# Mutating a minibinder against an Ig-like domain-containing protein

The target is an Ig-like domain-containing protein from unclassified Chloroflexota.

Target sequence: MIRKYYNMTQCRDPLEIYREALASIPVPTEERPPAIERAEVWPYPELARLWVRVETGPFAAFPNLELVILDPAGQPVSQMFMVEIRQPYQSLTMHLRQPPRPGERYRLEITLSRNEETLDTRTVEFEMVFREPEGK

Starting binder sequence: MPERSIYIDRNIDEDGNLYYEVFISPADGEPLAVLNVEQPDPDDPNDLEVDARPADADEDDAEVVRVASEAELIAFARAYVARLEQ

Here is the predicted structure of the unmutated complex.
């Protein structure tokens, strides 16, 4: 087990910090809260895995993403939390925890949040069928 | 070296027991930690008992904490994995 302590903090050259303050011209890197810009779901051939892609707008403070896959009855069958994402785009595989219902309509519900504040939500409906992603 | 996001996969087993698997990279497929969750008082959903352990550790190595919400559980999971990586 690794010793308990935070790997943080600190240890930055004071001149480097000063230069960053000067270079942080009052051009905001986050003029408005980020939003979900794109979301796609691509079922794998066996339909038990889903390739999910999510893009957000730019952000200065790292937000969280929650992804929930709902079956046709509205029951959650896969759920993933991404804590403090560092990049605007995410590409991941989500796994169904119950047998797939081929051909039926499922939903991906996405919540973008920060400091317990919801910044945006998005719902993507998709059919549980294999489709080859365009662009490979 | 850039810090990495934490990914938390919420699962319910065949008996209805709730557990979370915590990853730094879900593409690698291996969790770093497992958090088993129970609600000791069935009438109080805001008092959850969490048994946290490294994924490859013995059950006897579990740390037990109480959290009041899923948001607190997620925050604990982040801190827990950060400790394991040190």
């Amino acid at each position: 087990m690794i010793r308990k302590y935070y790997n943080m903090t600190q240890c930055r050259d004071p001149l480097e910090i000063y230069r960053e303050a000067l270079a942080s011209i009052p051009v905001p890197t986050e003029e408005r809260p980020p939003a979900i810009e794109r979301a796609e779901v691509w079922p794998y051939p066996e339909l038990a895995r889903l390739w999910v892609r999510v893009e957000t707008g730019p952000f200065a403070a790292f937000p969280n993403l929650e992804l929930v896959i709902l079956d046709p009855a509205g029951q959650p069958v896969s759920q993933m939390f991404m804590v403090e994402i560092r990049q605007p785009y995410q590409s991941l595989t989500m796994h169904l925890r119950q047998p797939p219902r081929p051909g039926e309509r499922y939903r991906l519900e996405i919540t973008l949040s920060r400091n317990e504040e919801t910044l945006d939500t998005r719902t993507v409906e998709f059919e549980m069928v294999f489709r080859e992603p365009e662009g490979k | 070296m850039p810090e990495r996001s934490i990914y938390i996969d919420r699962n319910i087993d065949e008996d209805g027991n709730l557990y979370y698997e915590v990853f730094i990279s879900p593409a690698d497929g291996e969790p770093l930690a497992v958090l088993n969750v129970e609600q000791p008082d069935p009438d109080d959903p805001n008092d959850l008992e969490v048994d946290a352990r490294p994924a490859d550790a013995d059950e006897d190595d579990a740390e037990v904490v109480r959290v009041a919400s899923e948001a607190e559980l997620i925050a604990f999971a982040r801190a827990y994995v950060a400790r394991l990586e040190q």

All structures and changes in binding described here are computational predictions, not experimental observations.

## The first strand and the loop leading into it

The first design carries Ser5Thr. Binder Ser5, in the loop before the first strand, hydrogen-bonds to the backbone of target Glu84 and Arg86. The mutation is expected to enhance affinity, and this becomes the working design, on which further mutations are made. Threonine keeps the bond to Glu84, loses the one to Arg86, and rests against target Glu84 and Ile85. Its extra methyl group probably adds packing while the hydroxyl remains available for bonding.

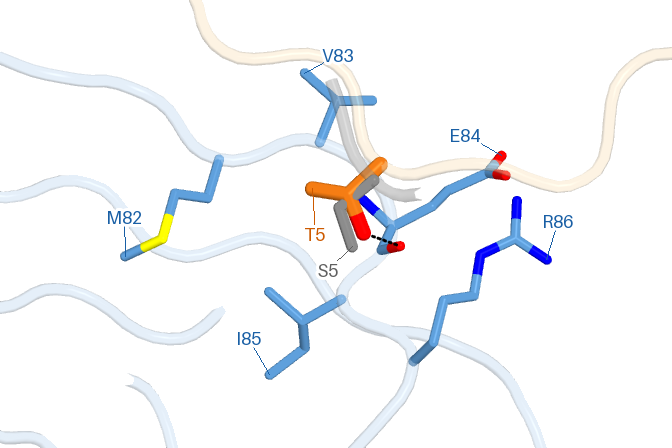
Ser5Thr beside target Glu84, Ile85 and Arg86, with the old side chain in gray, the new one in orange and target residues in blue. In every panel, a dashed line is a polar contact in that particular model; the discussion ignores those that don't recur across predictions.

Tyr7Leu + Ile8Trp changes two neighbors in the binder's first strand. Tyr7 lies against target Met82, while Ile8 touches target Phe81 and shares a backbone hydrogen bond with it. The pair is expected to reduce affinity sharply and is dropped. No reliable bound arrangement emerges, so new contacts cannot be read. Tryptophan may be too bulky, but its effect cannot be separated from the loss of tyrosine.

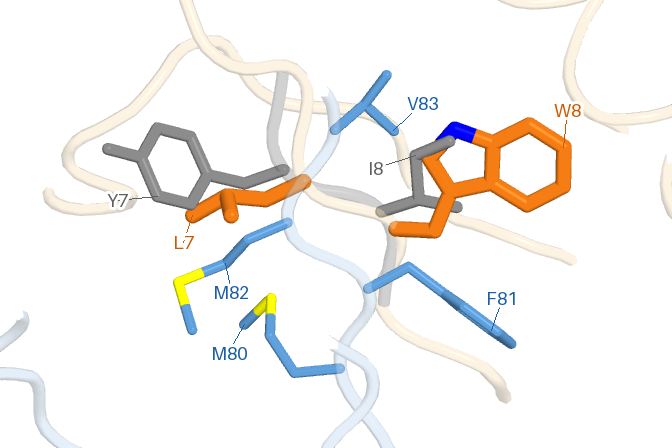
Tyr7Leu + Ile8Trp, superimposed on the working design's pose, beside target Met80, Phe81, Met82 and Val83.

Ile8Tyr + Asn11Glu again replaces the isoleucine on target Phe81, along with a strand asparagine that hydrogen-bonds to target Arg97. A large reduction in affinity is expected, and the working design stands. Again the binder cannot be placed with confidence. Glutamate could in principle pair with arginine, which casts suspicion on the large, polar tyrosine, though either change could be responsible.

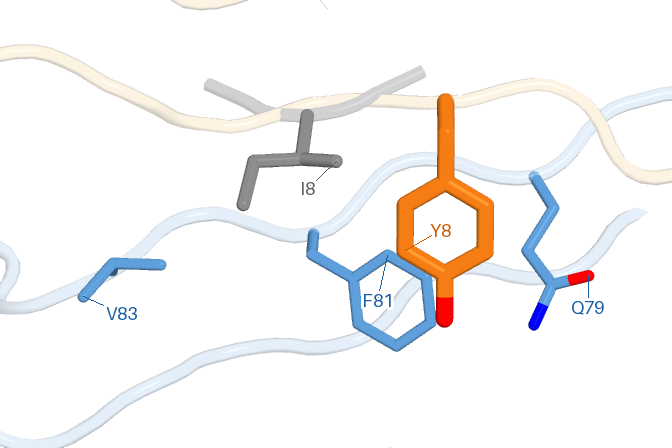
Ile8Tyr, superimposed on the working design's pose, near target Gln79, Phe81 and Val83.

In Tyr7Met + Asp9Ser, the binder exchanges the ring on target Met82 and the strand aspartate that forms a salt bridge with target Arg97. This design is expected to reduce affinity and is not kept. Met7 still meets Met82, and Ser9 contacts target Met80. Binder Glu21 takes up a bridge to Arg97, among other new contacts, but binder Thr5 lets go of target Glu84 and binder Ile8 no longer packs against target Phe81. The gains apparently fail to repay the losses.

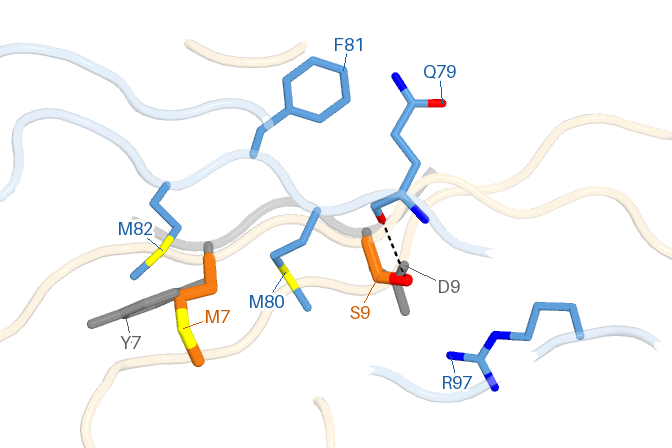
Tyr7Met + Asp9Ser with target Met80, Met82 and Arg97.

Arg10Ser shortens a strand residue that lies along target Gln79 and pairs with its backbone. On its own, this mutation is expected to reduce affinity greatly, so it is discarded. Serine hydrogen-bonds to target Gln79 and Arg97, but the backbone pairing and the packing are gone. A long side chain may help hold this end of the strand in place in a way that the new polar contacts cannot.

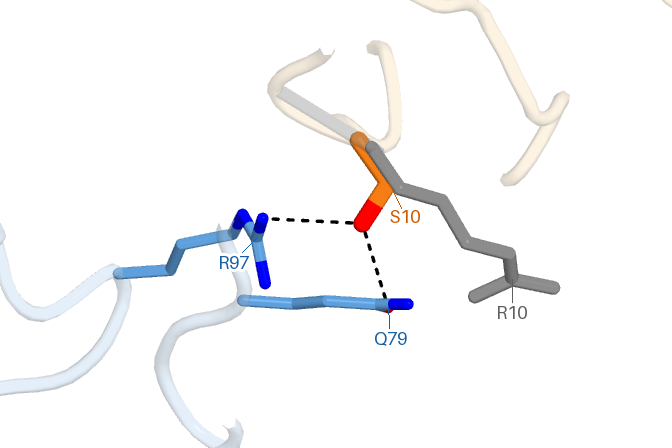
Arg10Ser with target Gln79 and Arg97.

## Around target Phe81, Val83 and Glu84

Thr5Leu + Ile74Trp alters two parts of the binder. Thr5 bonds to the backbone of target Glu84 and touches Glu84 and Ile85, while Ile74, in the first helix, sits against target Phe81. Affinity is expected to be much reduced, and neither mutation is retained. Leu5 contacts target Met82 and Ile85 without the hydrogen bond, and Trp74 spreads across target Phe81, Val83 and Glu84. The binder shifts, and its Arg10 loses backbone pairing with target Gln79. The larger side chains seem to gain local contact at the expense of the overall fit.

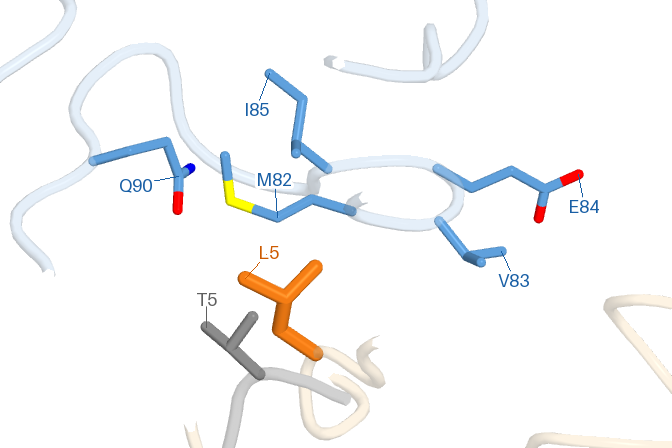
Thr5Leu with target Met82, Glu84 and Ile85.

Ile8Gly removes the side chain from the strand residue that pairs with and leans on target Phe81. The change is expected to reduce affinity severely and is set aside. No dependable pose is found. Glycine offers the aromatic ring no side chain to pack against and makes a strand more flexible, and both effects may contribute.

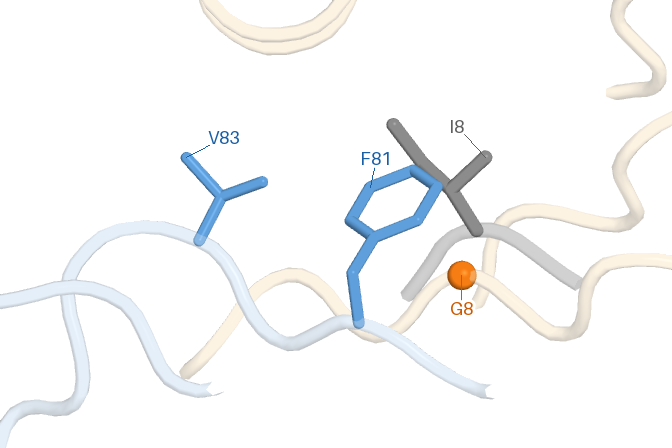
Ile8Gly with target Phe81 and Val83.

Ile8Phe puts an aromatic ring at the same binder position, opposite target Phe81. It is expected to reduce affinity, so isoleucine stays. Phe8 keeps the backbone bond and touches target Phe81 and Val83, but the binder moves and its Ile6 loses packing against Val83. Together with the glycine, tyrosine and tryptophan designs, this suggests a site suited to a medium-sized, branched hydrophobic residue that favors a strand.

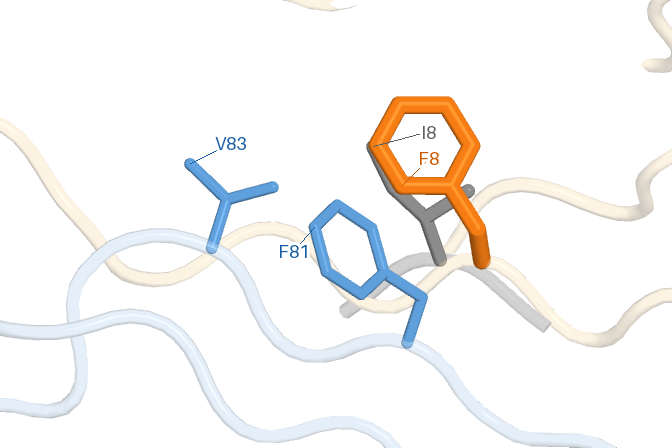
Ile8Phe with target Phe81 and Val83.

Thr5Tyr + Glu70Leu replaces the loop threonine at target Glu84 and Ile85, plus a helix glutamate that touches target Phe81 near the like charge of target Glu66. The expected result is a steep reduction in affinity, and the design is abandoned. Its binding geometry is too uncertain to interpret. Any relief of charge repulsion may be outweighed by fitting a large ring into the loop, although neither mutation is tested alone.

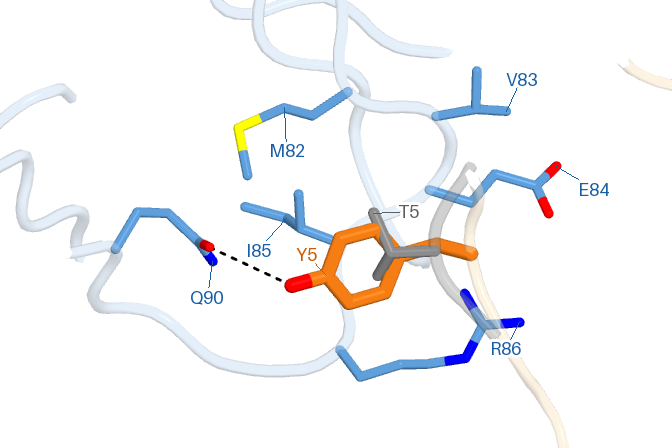
Thr5Tyr with target Met82, Glu84, Ile85 and Arg86.

Glu70Leu + Arg78Gln combines the same change near target Phe81 and Glu66 with another in the helix, where Arg78 packs against target Glu84 and forms a salt bridge with it, close to the positive target Arg86. Together they are expected to reduce affinity, leaving the working design unchanged. Leu70 makes no lasting contact, and Gln78 only grazes target Val83 and Glu84. Removing like-charge neighbors probably does not compensate for the lost packing and salt bridge.

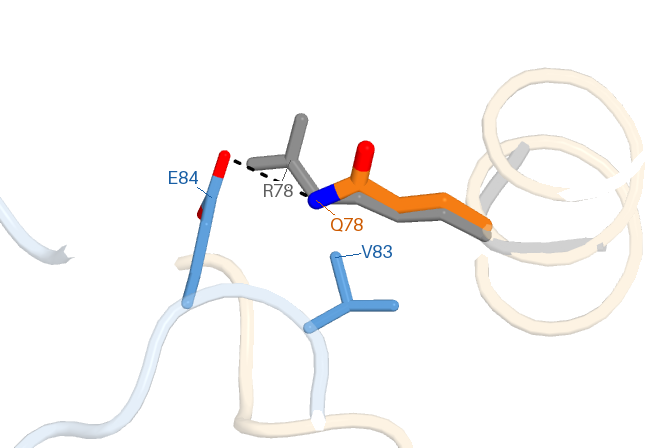
Arg78Gln with target Val83 and Glu84.

## The periphery and the helix face

Asp51Phe lies in the binder's fourth strand, where the aspartate has no stable contact with the target. This mutation is expected to enhance affinity and joins Thr5 in the working design. Phenylalanine makes no stable contact either, so the interface does not explain the gain. An effect on the binder's own fold is possible, since phenylalanine generally suits strands better than aspartate does.

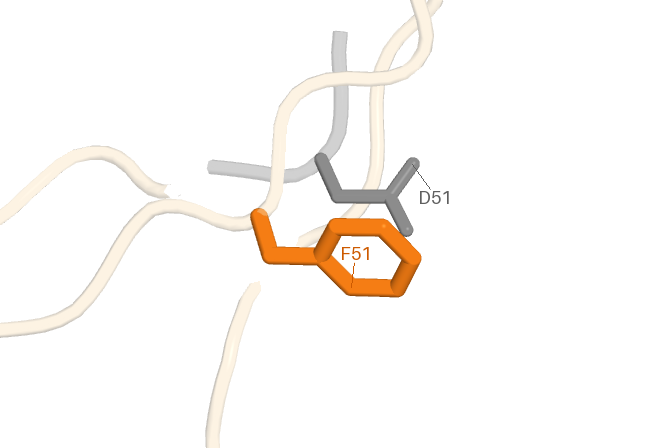
Asp51Phe, with no target residue near enough to be shown.

Tyr7Leu + Glu70Arg replaces the strand tyrosine on target Met82 and reverses the charge of the helix residue beside target Phe81 and Glu66. The combination is expected to reduce affinity substantially and is not adopted. Leu7 and Arg70 still reach Met82 and Phe81, respectively, but the pose changes. Binder Ile8 loses its packing against target Phe81, as does binder Arg78 against target Val83 and Glu84. That displacement likely costs more than a better charge match can return.

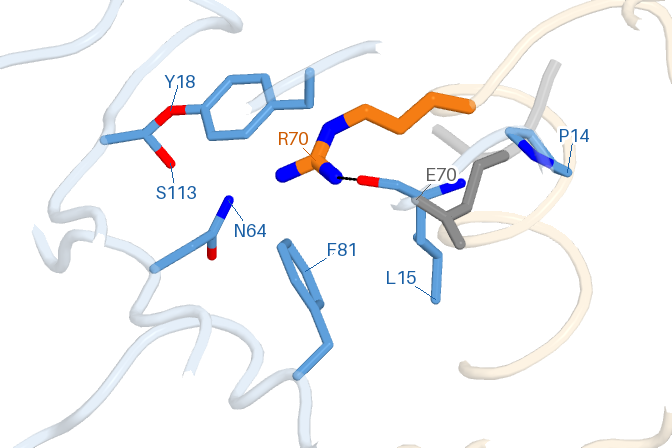
Glu70Arg with target Pro14, Leu15, Tyr18, Asn64, Phe81 and Ser113.

## The two ends of the paired strand

Arg4Trp + Asp9Ile changes a loop arginine that only brushes target Arg86, and the aspartate that touches target Met80 and bridges to target Arg97. Affinity is expected to be strongly reduced, so both are left behind. Trp4 makes a backbone hydrogen bond with Arg86, and Ile9 keeps the Met80 contact but cannot form the salt bridge. Binder Glu3 and Thr5 also lose their hydrogen bonds to target Arg86 and Glu84. As in the Asp9Ser design, the missing charge and the disturbed loop are both plausible causes.

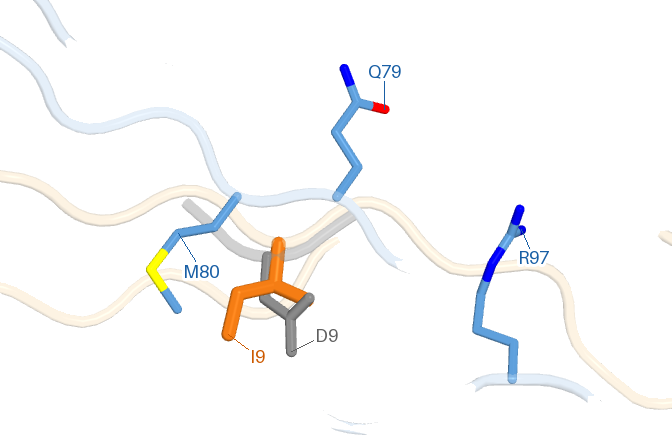
Asp9Ile with target Gln79, Met80 and Arg97.

Arg4Gly + Arg10Lys replaces two binder arginines, one in glancing contact with target Arg86 and the other paired with and packed against target Gln79. This design is expected to enhance affinity, and both mutations pass into the working design. Gly4 remains at the margin of the interface. Lys10 preserves the Gln79 contacts and also reaches target Phe81, while binder Thr5 gains contact with target Met82. The slimmer lysine may settle more easily against the ring, though this design alone cannot assign the credit.

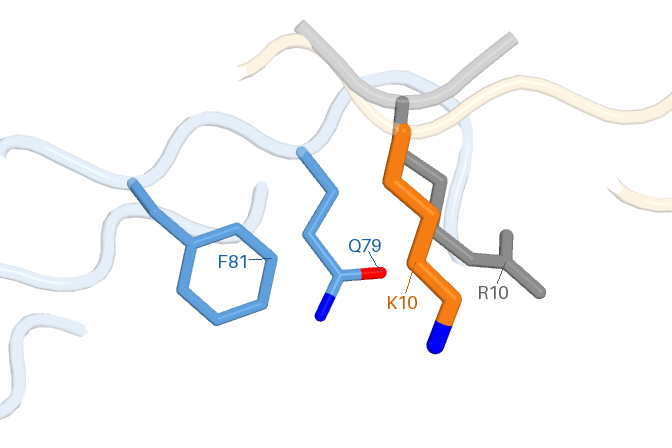
Arg10Lys with target Gln79 and Phe81.

Thr5Leu + Lys10Leu places a leucine toward each end of the strand. Binder Thr5 currently touches target Met82, Glu84 and Ile85 and bonds to the Glu84 backbone, while Lys10 engages target Gln79 and Phe81. A major reduction in affinity is expected, and the pair is rejected. The prediction gives no trustworthy pose. Every design that removes the hydroxyl at position 5 has fared poorly, suggesting that it matters, but each has also carried a second mutation.

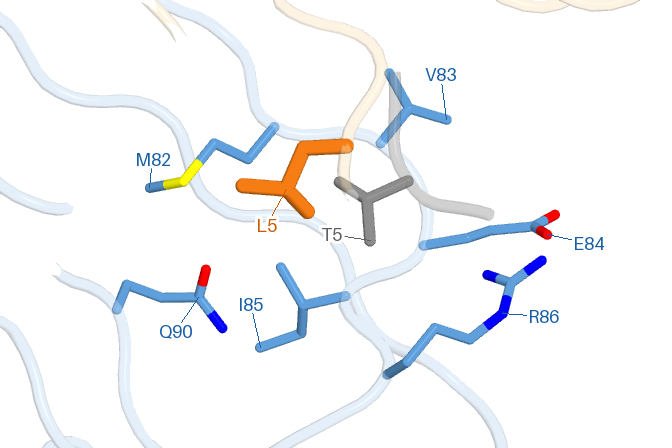
Thr5Leu, superimposed on the working design's pose, near target Met82, Glu84 and Ile85.

Lys10Arg returns the lysine on target Gln79 and Phe81 to arginine, leaving binder Gly4 in place. The reversal is expected to reduce affinity, so lysine remains. Arginine holds the backbone bond and packing at Gln79 but loses Phe81. This single change shows that lysine itself is favored here, probably through that additional packing.

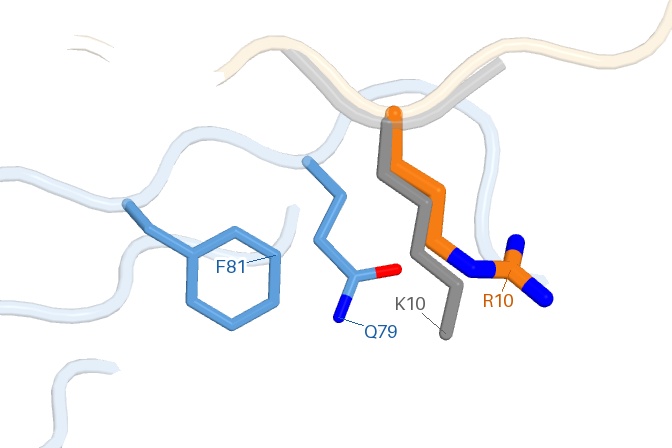
Lys10Arg with target Gln79 and Phe81.

Asn11Leu + Ala27Asp changes the strand asparagine that hydrogen-bonds to target Arg97 and a loop alanine with no persistent target contact. The two are expected to enhance affinity and are both kept. Leu11 packs against Arg97, while Asp27 still has no regular partner on the target. Binder Tyr7 picks up a contact with target Met80 as binder Asp9 gives one up. Leucine may suit the nonpolar stretch of the arginine side chain, but an indirect contribution from Asp27 cannot be excluded.

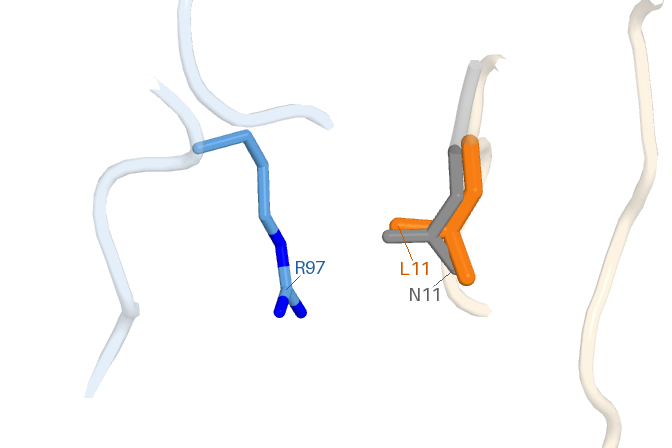
Asn11Leu with target Arg97.

## The interface as a whole

The best design carries Arg4Gly + Ser5Thr + Arg10Lys + Asn11Leu + Ala27Asp + Asp51Phe. Together these mutations are expected to enhance affinity greatly over the starting binder, and the interface is predicted with confidence.

Final binder sequence: MPEGTIYIDKLIDEDGNLYYEVFISPDDGEPLAVLNVEQPDPDDPNDLEVFARPADADEDDAEVVRVASEAELIAFARAYVARLEQ

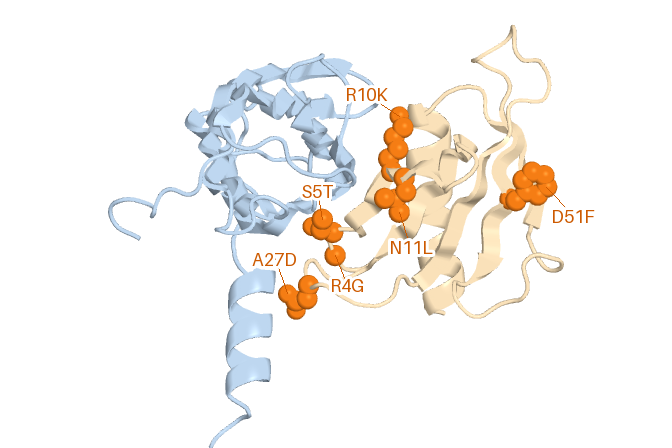
The whole final complex, with the target in pale blue, the binder in pale orange and side chains that differ from the start as orange spheres.

The predictions favor a binder that lays a strand alongside the target's, with backbone hydrogen bonds from binder positions 6, 8 and 10 to target Val83, Phe81 and Gln79. Around target Phe81, they prefer isoleucine at binder position 8 and lysine at position 10, the interface choices best supported by single mutations. Likewise supported is threonine at position 5, which is small, bonds to the backbone of target Glu84 and packs against target Met82 and Ile85.

The other interface preferences rest on paired mutations and are less certain. On the binder's strand, they are an aromatic Tyr7 over target Met80 and Met82, and an acidic Asp9 and a nonpolar Leu11 at target Arg97. On its helix, they are Glu70 and Ile74 against target Phe81, and a positive Arg78 bridging to target Glu84.

The predictions disfavor glycine or aromatic rings at position 8, serine at position 10, and combinations that put bulky residues at position 5 or remove the salt bridges. Added local contact or a tidier charge pattern is not predicted to help when it moves the binder out of its pose along the target's strand.